Researcher: The surface this binder covers, on a general stress protein from Flavobacteriales, is a partly hydrophobic helix beside a loop bearing acidic side chains.

The target is: MGLFSSKEKEVFPWVKLTSSDQLHELIESSEAKPVVFFKHSTRCSISSMALNRFENKMNPQNCTCVYLDLLAYRALSAEIEQLMKVEHQSPQAILMNHHQVIYSATHSEIDASEIMNLI

The starting 75-residue minibinder is: SVAERRNRNLKDFLKEILAALKKKEREGINKPDVREDLKSIREMLRNFKNDPEISPKLVGFIRFLIEKAERMLAQ

Computed backbone of the complex, before any changes:
């Protein structure tokens, strides 16, 4: 599929997390719309498999989907662990609604259908 | 059930891991990045064995995948 939008999605609408200010803004936005943070290690096959499985199943209409490049932004992953109180894992998906973590999972346990059932 | 869904998800994930290992075998594993990825796969597979809800068939498959990764790393 090309770069343009059609009736079938070609590109997953990730919000790329690159700064602490952005992280806090996304956490605040969870008051209005659920936010899922997907922590991805770009050099790891396990993480790539989990990312692809998530992208193929997840409907991003009712959830802001946030992508964190763990290799480029290690400080942000540490900040997420401190703020959300979820032990860091790679790959990891954390679902936040109303400033609360309501789901987290790693590796094969990351399940977009389960996330969608919670929102 | 939750356990049935998790076992199905794990089974599908293990099939993808096998395909990834075969691809690495074809393309070669001498680059440091590729070898580190193999080690990470092996460690994750070892951790999966600790889940008491994993079916016996999947434990066997996990063991097979661990052995495959170890043979590749020994080269």
């Amino acid at each position: 599929m090309g770069l343009f939008s059609s009736k079938e999605k070609e590109v997953f609408p990730w919000v790329k997390l690159t700064s602490s200010d952005q992280l806090h803004e996304l956490i605040e936005s969870s008051e209005a719309k659920p936010v899922v943070f997907f922590k991805h290690s770009t050099r790891c096959s396990i993480s790539s498999m989990a990312l692809n499985r998530f992208e193929n199943k997840m409907n991003p209409q009712n959830c802001t989907c946030v992508y964190l490049d763990l290799l480029a932004y290690r400080a942000l992953s540490a900040e997420i662990e401190q703020l959300m109180k979820v032990e860091h894992q790679s790959p990891q998906a954390i679902l936040m609604n109303h400033h609360q973590v309501i789901y987290s999972a790693t590796h094969s346990e990351i399940d977009a259908s389960e996330i969608m059932n919670l929102i | 059930s939750v356990a049935e869904r998790r076992n199905r998800n794990l089974k599908d994930f293990l099939k993808e891991i096998l395909a990834a290992l075969k691809k690495k075998e074809r393309e070669g594993i001498n680059k440091p990045d590729v070898r580190e990825d193999l080690k990470s796969i092996r460690e994750m597979l070892r951790n999966f064995k600790n889940d008491p809800e994993i079916s016996p068939k999947l434990v066997g498959f996990i063991r097979f995948l661990i052995e495959k990764a170890e043979r590749m790393l020994a080269q």

Modeller: Every structure and outcome here is a computed prediction, with no laboratory measurement behind it. Binder Phe13, Ile17, Ile41 and Met44 gather around target Ile46, with salt bridges nearby. Each step modifies the working design, the best so far, and only improvements carry forward.

Researcher: Does binding survive Asp12Thr/Asp33Glu intact?

Modeller: No, it is predicted to weaken. Binder Asp12, in helix 1, grazes target Arg53, whereas threonine has no lasting partner, nor does either residue at 33. Binder Phe13, Glu16 and Ile17 also lose some packing. Removing a negative charge near arginine may contribute.

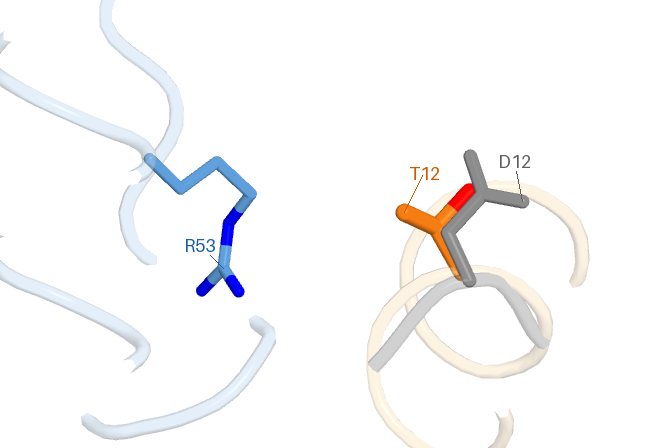
Asp12Thr beside target Arg53, with the old side chain gray, the new one orange and target residues blue. Throughout, dashed lines are the polar contacts of just the one model drawn; the text goes by what most predictions agree on, which may be fewer bonds.

Researcher: How does Phe13Glu/Asp33Ala/Asp37Glu compare with the working design?

Modeller: Predicted binding is far worse, with no reliable placement. Binder Phe13 normally nestles among target Ile46, Met49, Ala50, Arg53, His107 and Ser108, while binder Asp37 hydrogen-bonds to target Ser45. Burying a carboxylate in the ring's place is probably costly, though the changes are not separated.

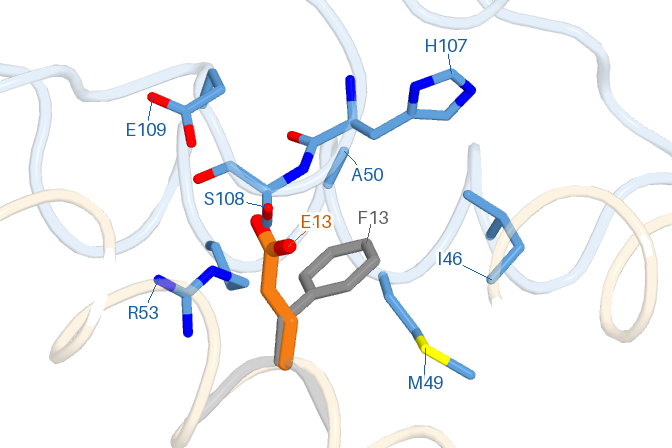
Phe13Glu overlaid on the earlier pose, near target Ile46, Met49, Arg53 and His107.

Researcher: What would you expect from Asp12Tyr/Asp33Gln/Met44Arg?

Modeller: Expect much weaker binding. Binder Met44, in helix 2, rests against target Ile46 and His107, and charged arginine may suit that greasy spot poorly. The variant's position is too uncertain to assign new contacts.

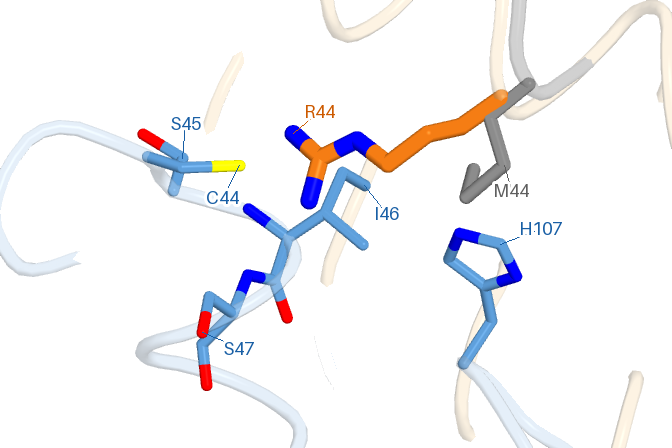
Met44Arg overlaid on the earlier pose, near target Ile46 and His107.

Researcher: Does binding hold up after Arg6Tyr/Glu16Tyr/Lys24Asn?

Modeller: No, predicted binding falls sharply, without a dependable pose. Binder Arg6 and Glu16 ordinarily form salt bridges with target Glu109 and Arg53, respectively, and binder Lys24 brushes target Ser45. Neutral tyrosines cannot replace those charge pairs, which may loosen helix 1.

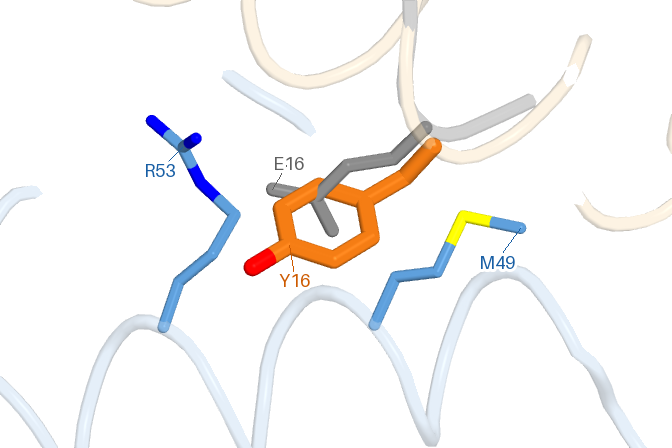
Glu16Tyr overlaid on the earlier pose, beside target Met49 and Arg53.

Researcher: Following Met44Phe/Ser55Asp/Lys68Phe, how does the binder compare?

Modeller: It is predicted to bind far better and becomes the working design. Phe44 meets target Ile46 and His107 as methionine does, perhaps more snugly with its rigid ring. Binder Asn9 gains a hydrogen bond and Asp12 a salt bridge to target Arg53. Positions 55, in a loop, and 68, in helix 3, make no lasting target contact before or after, but could help indirectly.

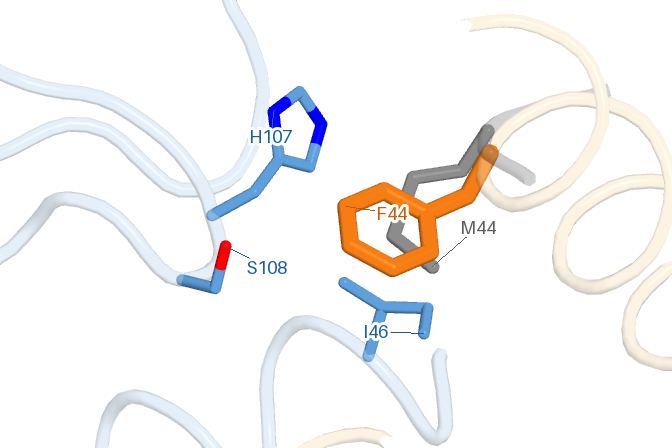
Met44Phe beside target Ile46, His107 and Ser108.

Researcher: What should I expect from Asn9Thr/Phe13Gln/Ser40Trp?

Modeller: Expect far weaker binding and no trustworthy pose. The changes remove binder Phe13's ring and the Asn9 amide that hydrogen-bonds to target Arg53 and Asp111. Tryptophan may also crowd the spot where serine skims target Cys44. Any of these could hurt.

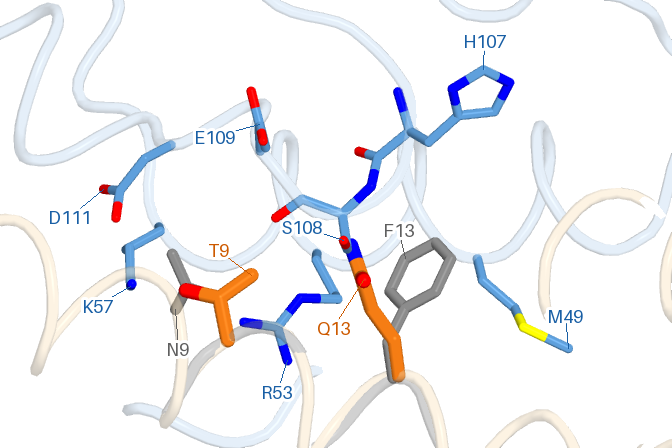
Phe13Gln/Asn9Thr overlaid on the earlier pose, near target Met49, Arg53, Ser108 and Asp111.

Researcher: Does binding survive Glu25Tyr/Phe44Met?

Modeller: It weakens greatly in the prediction. Neither residue at binder position 25 engages the target, and Met44 still touches target Ile46 and His107. However, binder Asn9 and Asp12 lose their links to target Arg53, suggesting that Phe44 helps seat the neighbouring helix.

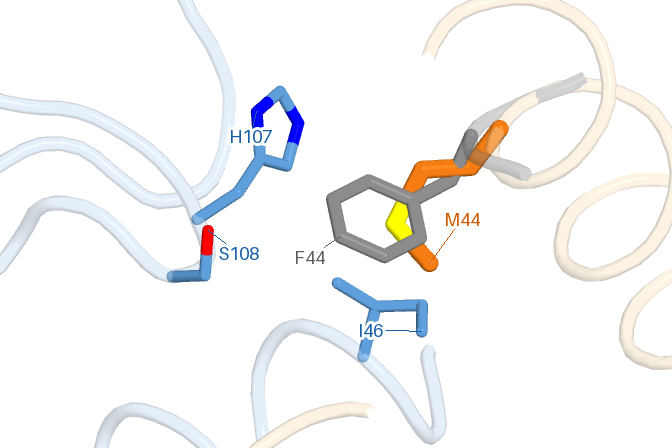
Phe44Met beside target Ile46, His107 and Ser108.

Researcher: How does Ile17Thr/Asp37Glu/Phe44Met measure up?

Modeller: Modelled binding is far worse, and the placement is unresolved. Besides removing the ring at 44, this puts a polar group where binder Ile17 covers target Ile46 and Met49. Glutamate may also be too long to reproduce binder Asp37's hydrogen bonds to the side chain and backbone of target Ser45.

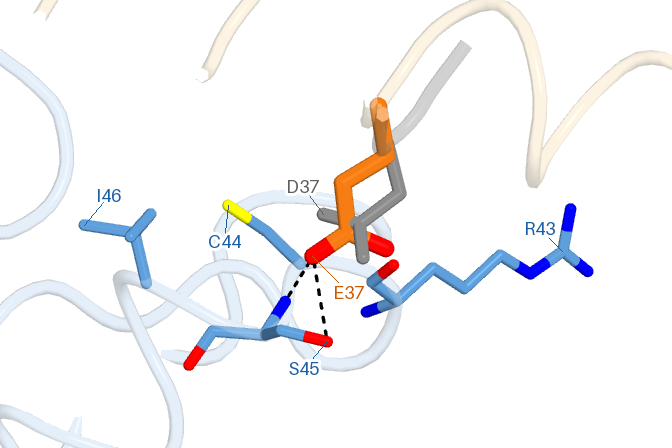
Asp37Glu near target Arg43, Cys44, Ser45 and Ile46.

Researcher: What would Arg6Lys/Lys24Ser do?

Modeller: Expect weaker binding. Binder Arg6's salt bridge to target Glu109 dwindles to a glancing contact with lysine, and Ser24 loses a faint touch on target Ser45. Charge alone may be insufficient at position 6, where arginine offers longer reach and more hydrogen-bond donors.

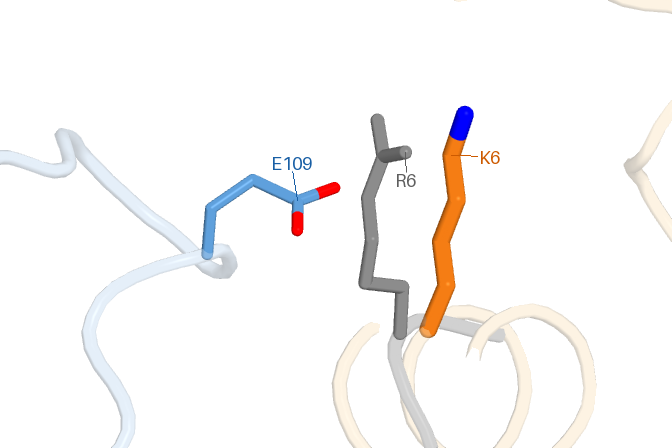
Arg6Lys beside target Glu109.

Researcher: Is binding preserved with Leu10Tyr/Ile17Tyr/Lys24Leu?

Modeller: No, it is predicted to drop steeply, leaving no credible pose. Binder Leu10 and Lys24 only skim the target, whereas Ile17 sits against target Ile46 and Met49. Tyrosine could be too bulky there, although its effect is not isolated.

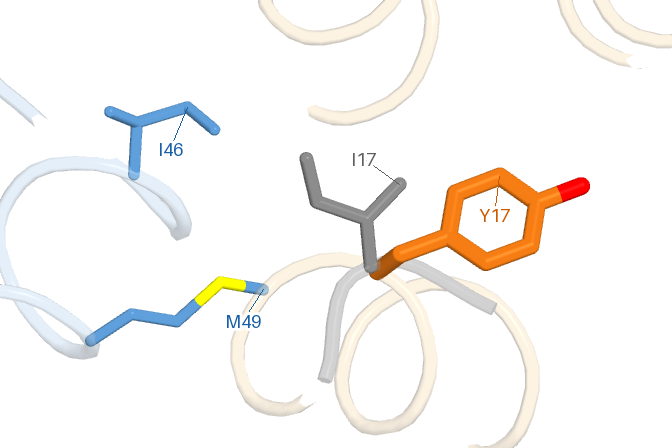
Ile17Tyr overlaid on the earlier pose, beside target Ile46 and Met49.

Researcher: After Arg6Ser/Phe13Ile, how does binding compare?

Modeller: It is computed to be far worse. Binder Ser6 cannot form the salt bridge to target Glu109. Binder Ile13 retains target Arg53 and Ser108 but loses target Ile46, Met49, Ala50 and His107. A smaller hydrophobic side chain apparently cannot span this site as the ring does.

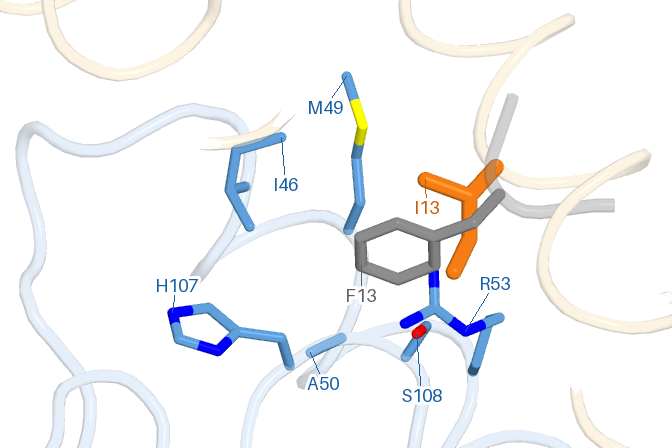
Phe13Ile among target Ile46, Met49, Ala50, Arg53, His107 and Ser108.

Researcher: What do you expect from Ile17Thr/Phe44Met?

Modeller: Expect much weaker binding. Binder Thr17 loses target Ile46 and scarcely reaches target Met49. Met44 keeps the ring's partners, yet binder Asn9 and Asp12 again let go of target Arg53. That recurrence supports a role for Phe44, though the reversal never occurs alone.

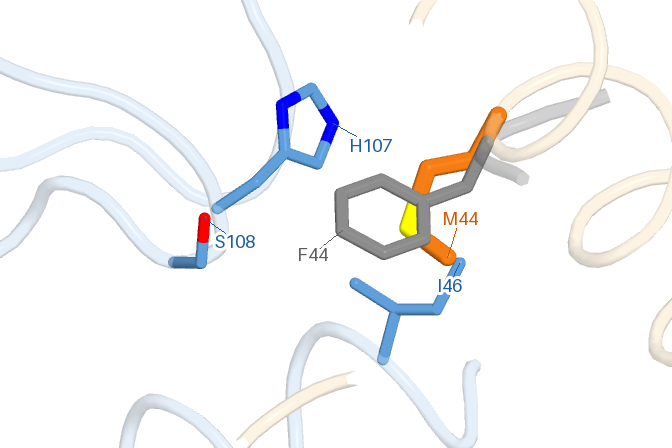
Phe44Met with target Ile46, His107 and Ser108.

Researcher: Does binding survive Glu25Tyr/Ile41Leu intact?

Modeller: Yes, and it is predicted to improve, so both changes join the working design. Binder Leu41, in helix 2, leans on target Ile46 as isoleucine does, and position 25 still lacks a steady partner. The binder shifts, with its Lys24 hydrogen-bonding to target Ser45 and the backbone of target Arg43, while its Asp12 loses the bridge to target Arg53. Leucine's different branching might encourage this, but neither change earns sole credit.

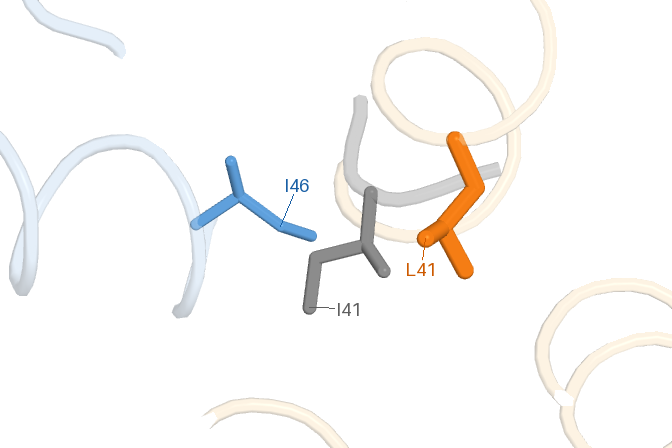
Ile41Leu beside target Ile46, with the old binder overlaid on the new pose.

Researcher: How does Arg6Lys/Glu16Phe fare against that design?

Modeller: Its predicted binding is far worse. Binder Lys6 touches target Glu109 without a salt bridge. Binder Phe16 lies against target Ser45 and Met49 but forfeits glutamate's bridge to target Arg53. Packing seems a poor substitute for these charge pairs.

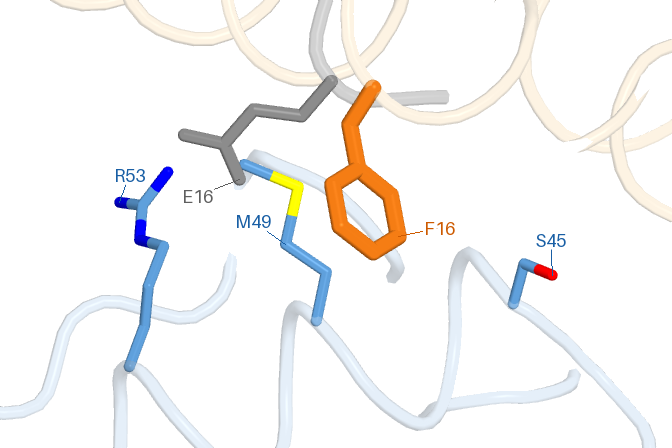
Glu16Phe near target Ser45, Met49 and Arg53.

Researcher: What would you anticipate with Arg6Tyr/Ser40Leu?

Modeller: Expect far weaker binding, with no settled placement. In the shifted pose, binder Ser40 tucks against target Ile46 and hydrogen-bonds to target His107 and the backbone of target Ser90. Leucine lacks the hydroxyl and probably crowds this space, while Tyr6 removes the charge paired with target Glu109.

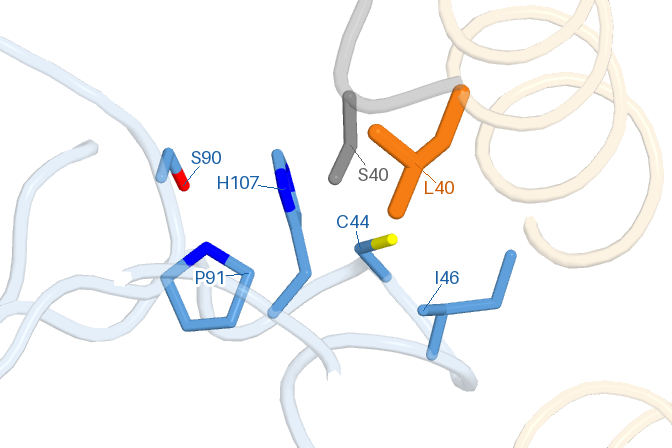
Ser40Leu near target Ile46, Ser90 and His107.

Researcher: Does binding withstand Asn9Leu/Asp33Glu/Phe44His?

Modeller: No, modelled binding weakens greatly, and the pose moves. Binder Leu9 touches target Asp111 but loses hydrogen bonds to target Arg53 and Ser108. Binder Glu33 loses aspartate's salt bridge to target Arg43 despite the same charge. Binder His44 gains a hydrogen bond to target His107, apparently without compensating.

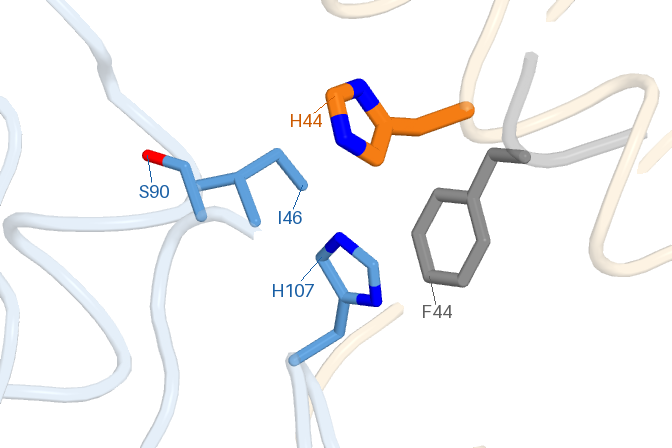
Phe44His near target Ile46, Ser90 and His107, with the old binder overlaid on the new pose.

Researcher: Following Ser40Thr/Glu43Lys, how does the binder compare?

Modeller: It is predicted to bind far worse. Binder Thr40 touches target Ile46 and His107 without serine's hydrogen bonds, perhaps hindered by its extra methyl. Binder Lys43 hydrogen-bonds to target Gln89 but loses glutamate's bond to the backbone of target Ser90. Either change could be responsible.

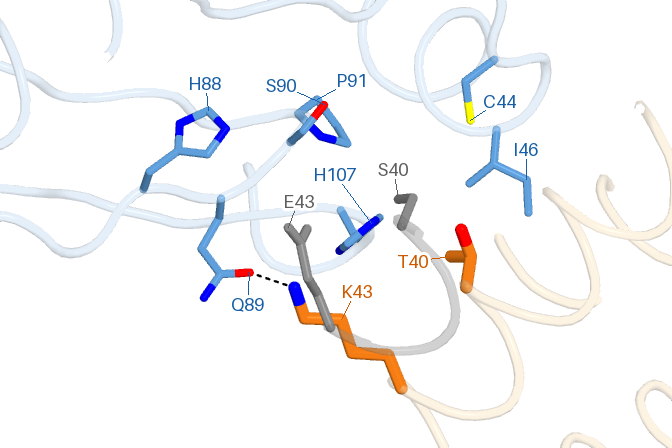
Ser40Thr/Glu43Lys near target Ile46, Gln89, Ser90 and His107.

Researcher: Which design is best overall?

Modeller: The one carrying Glu25Tyr/Ile41Leu/Met44Phe/Ser55Asp/Lys68Phe, predicted to bind far better than the start, with a confidently modelled interface.

Its sequence is: SVAERRNRNLKDFLKEILAALKKKYREGINKPDVREDLKSLREFLRNFKNDPEIDPKLVGFIRFLIEFAERMLAQ

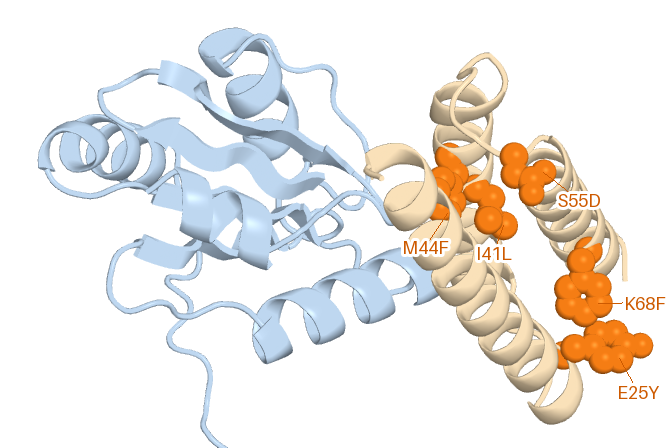
The final complex, with the target pale blue, the binder pale orange and side chains differing from the start as orange spheres.

Researcher: What does this target want from a binder?

Modeller: The predictions favor a hydrophobic centre over target Ile46, Met49 and His107, built from phenylalanines at binder positions 13 and 44 and aliphatic Ile17 and Leu41. Beside it, they favor short polar side chains: binder Ser40 against target Ser90 and His107, Asp37 against target Ser45, and Asn9 between target Arg53 and Ser108. Around the edge, binder Arg6, Glu16 and Asp33 pair with target Glu109, Arg53 and Arg43, respectively.

They argue against charge or polarity in the centre, extra bulk at binder positions 17 and 40, and trading salt bridges for aromatic rings. Even lysine for arginine or threonine for serine deserves caution. Because the changes come in groups, each single-position preference remains an inference.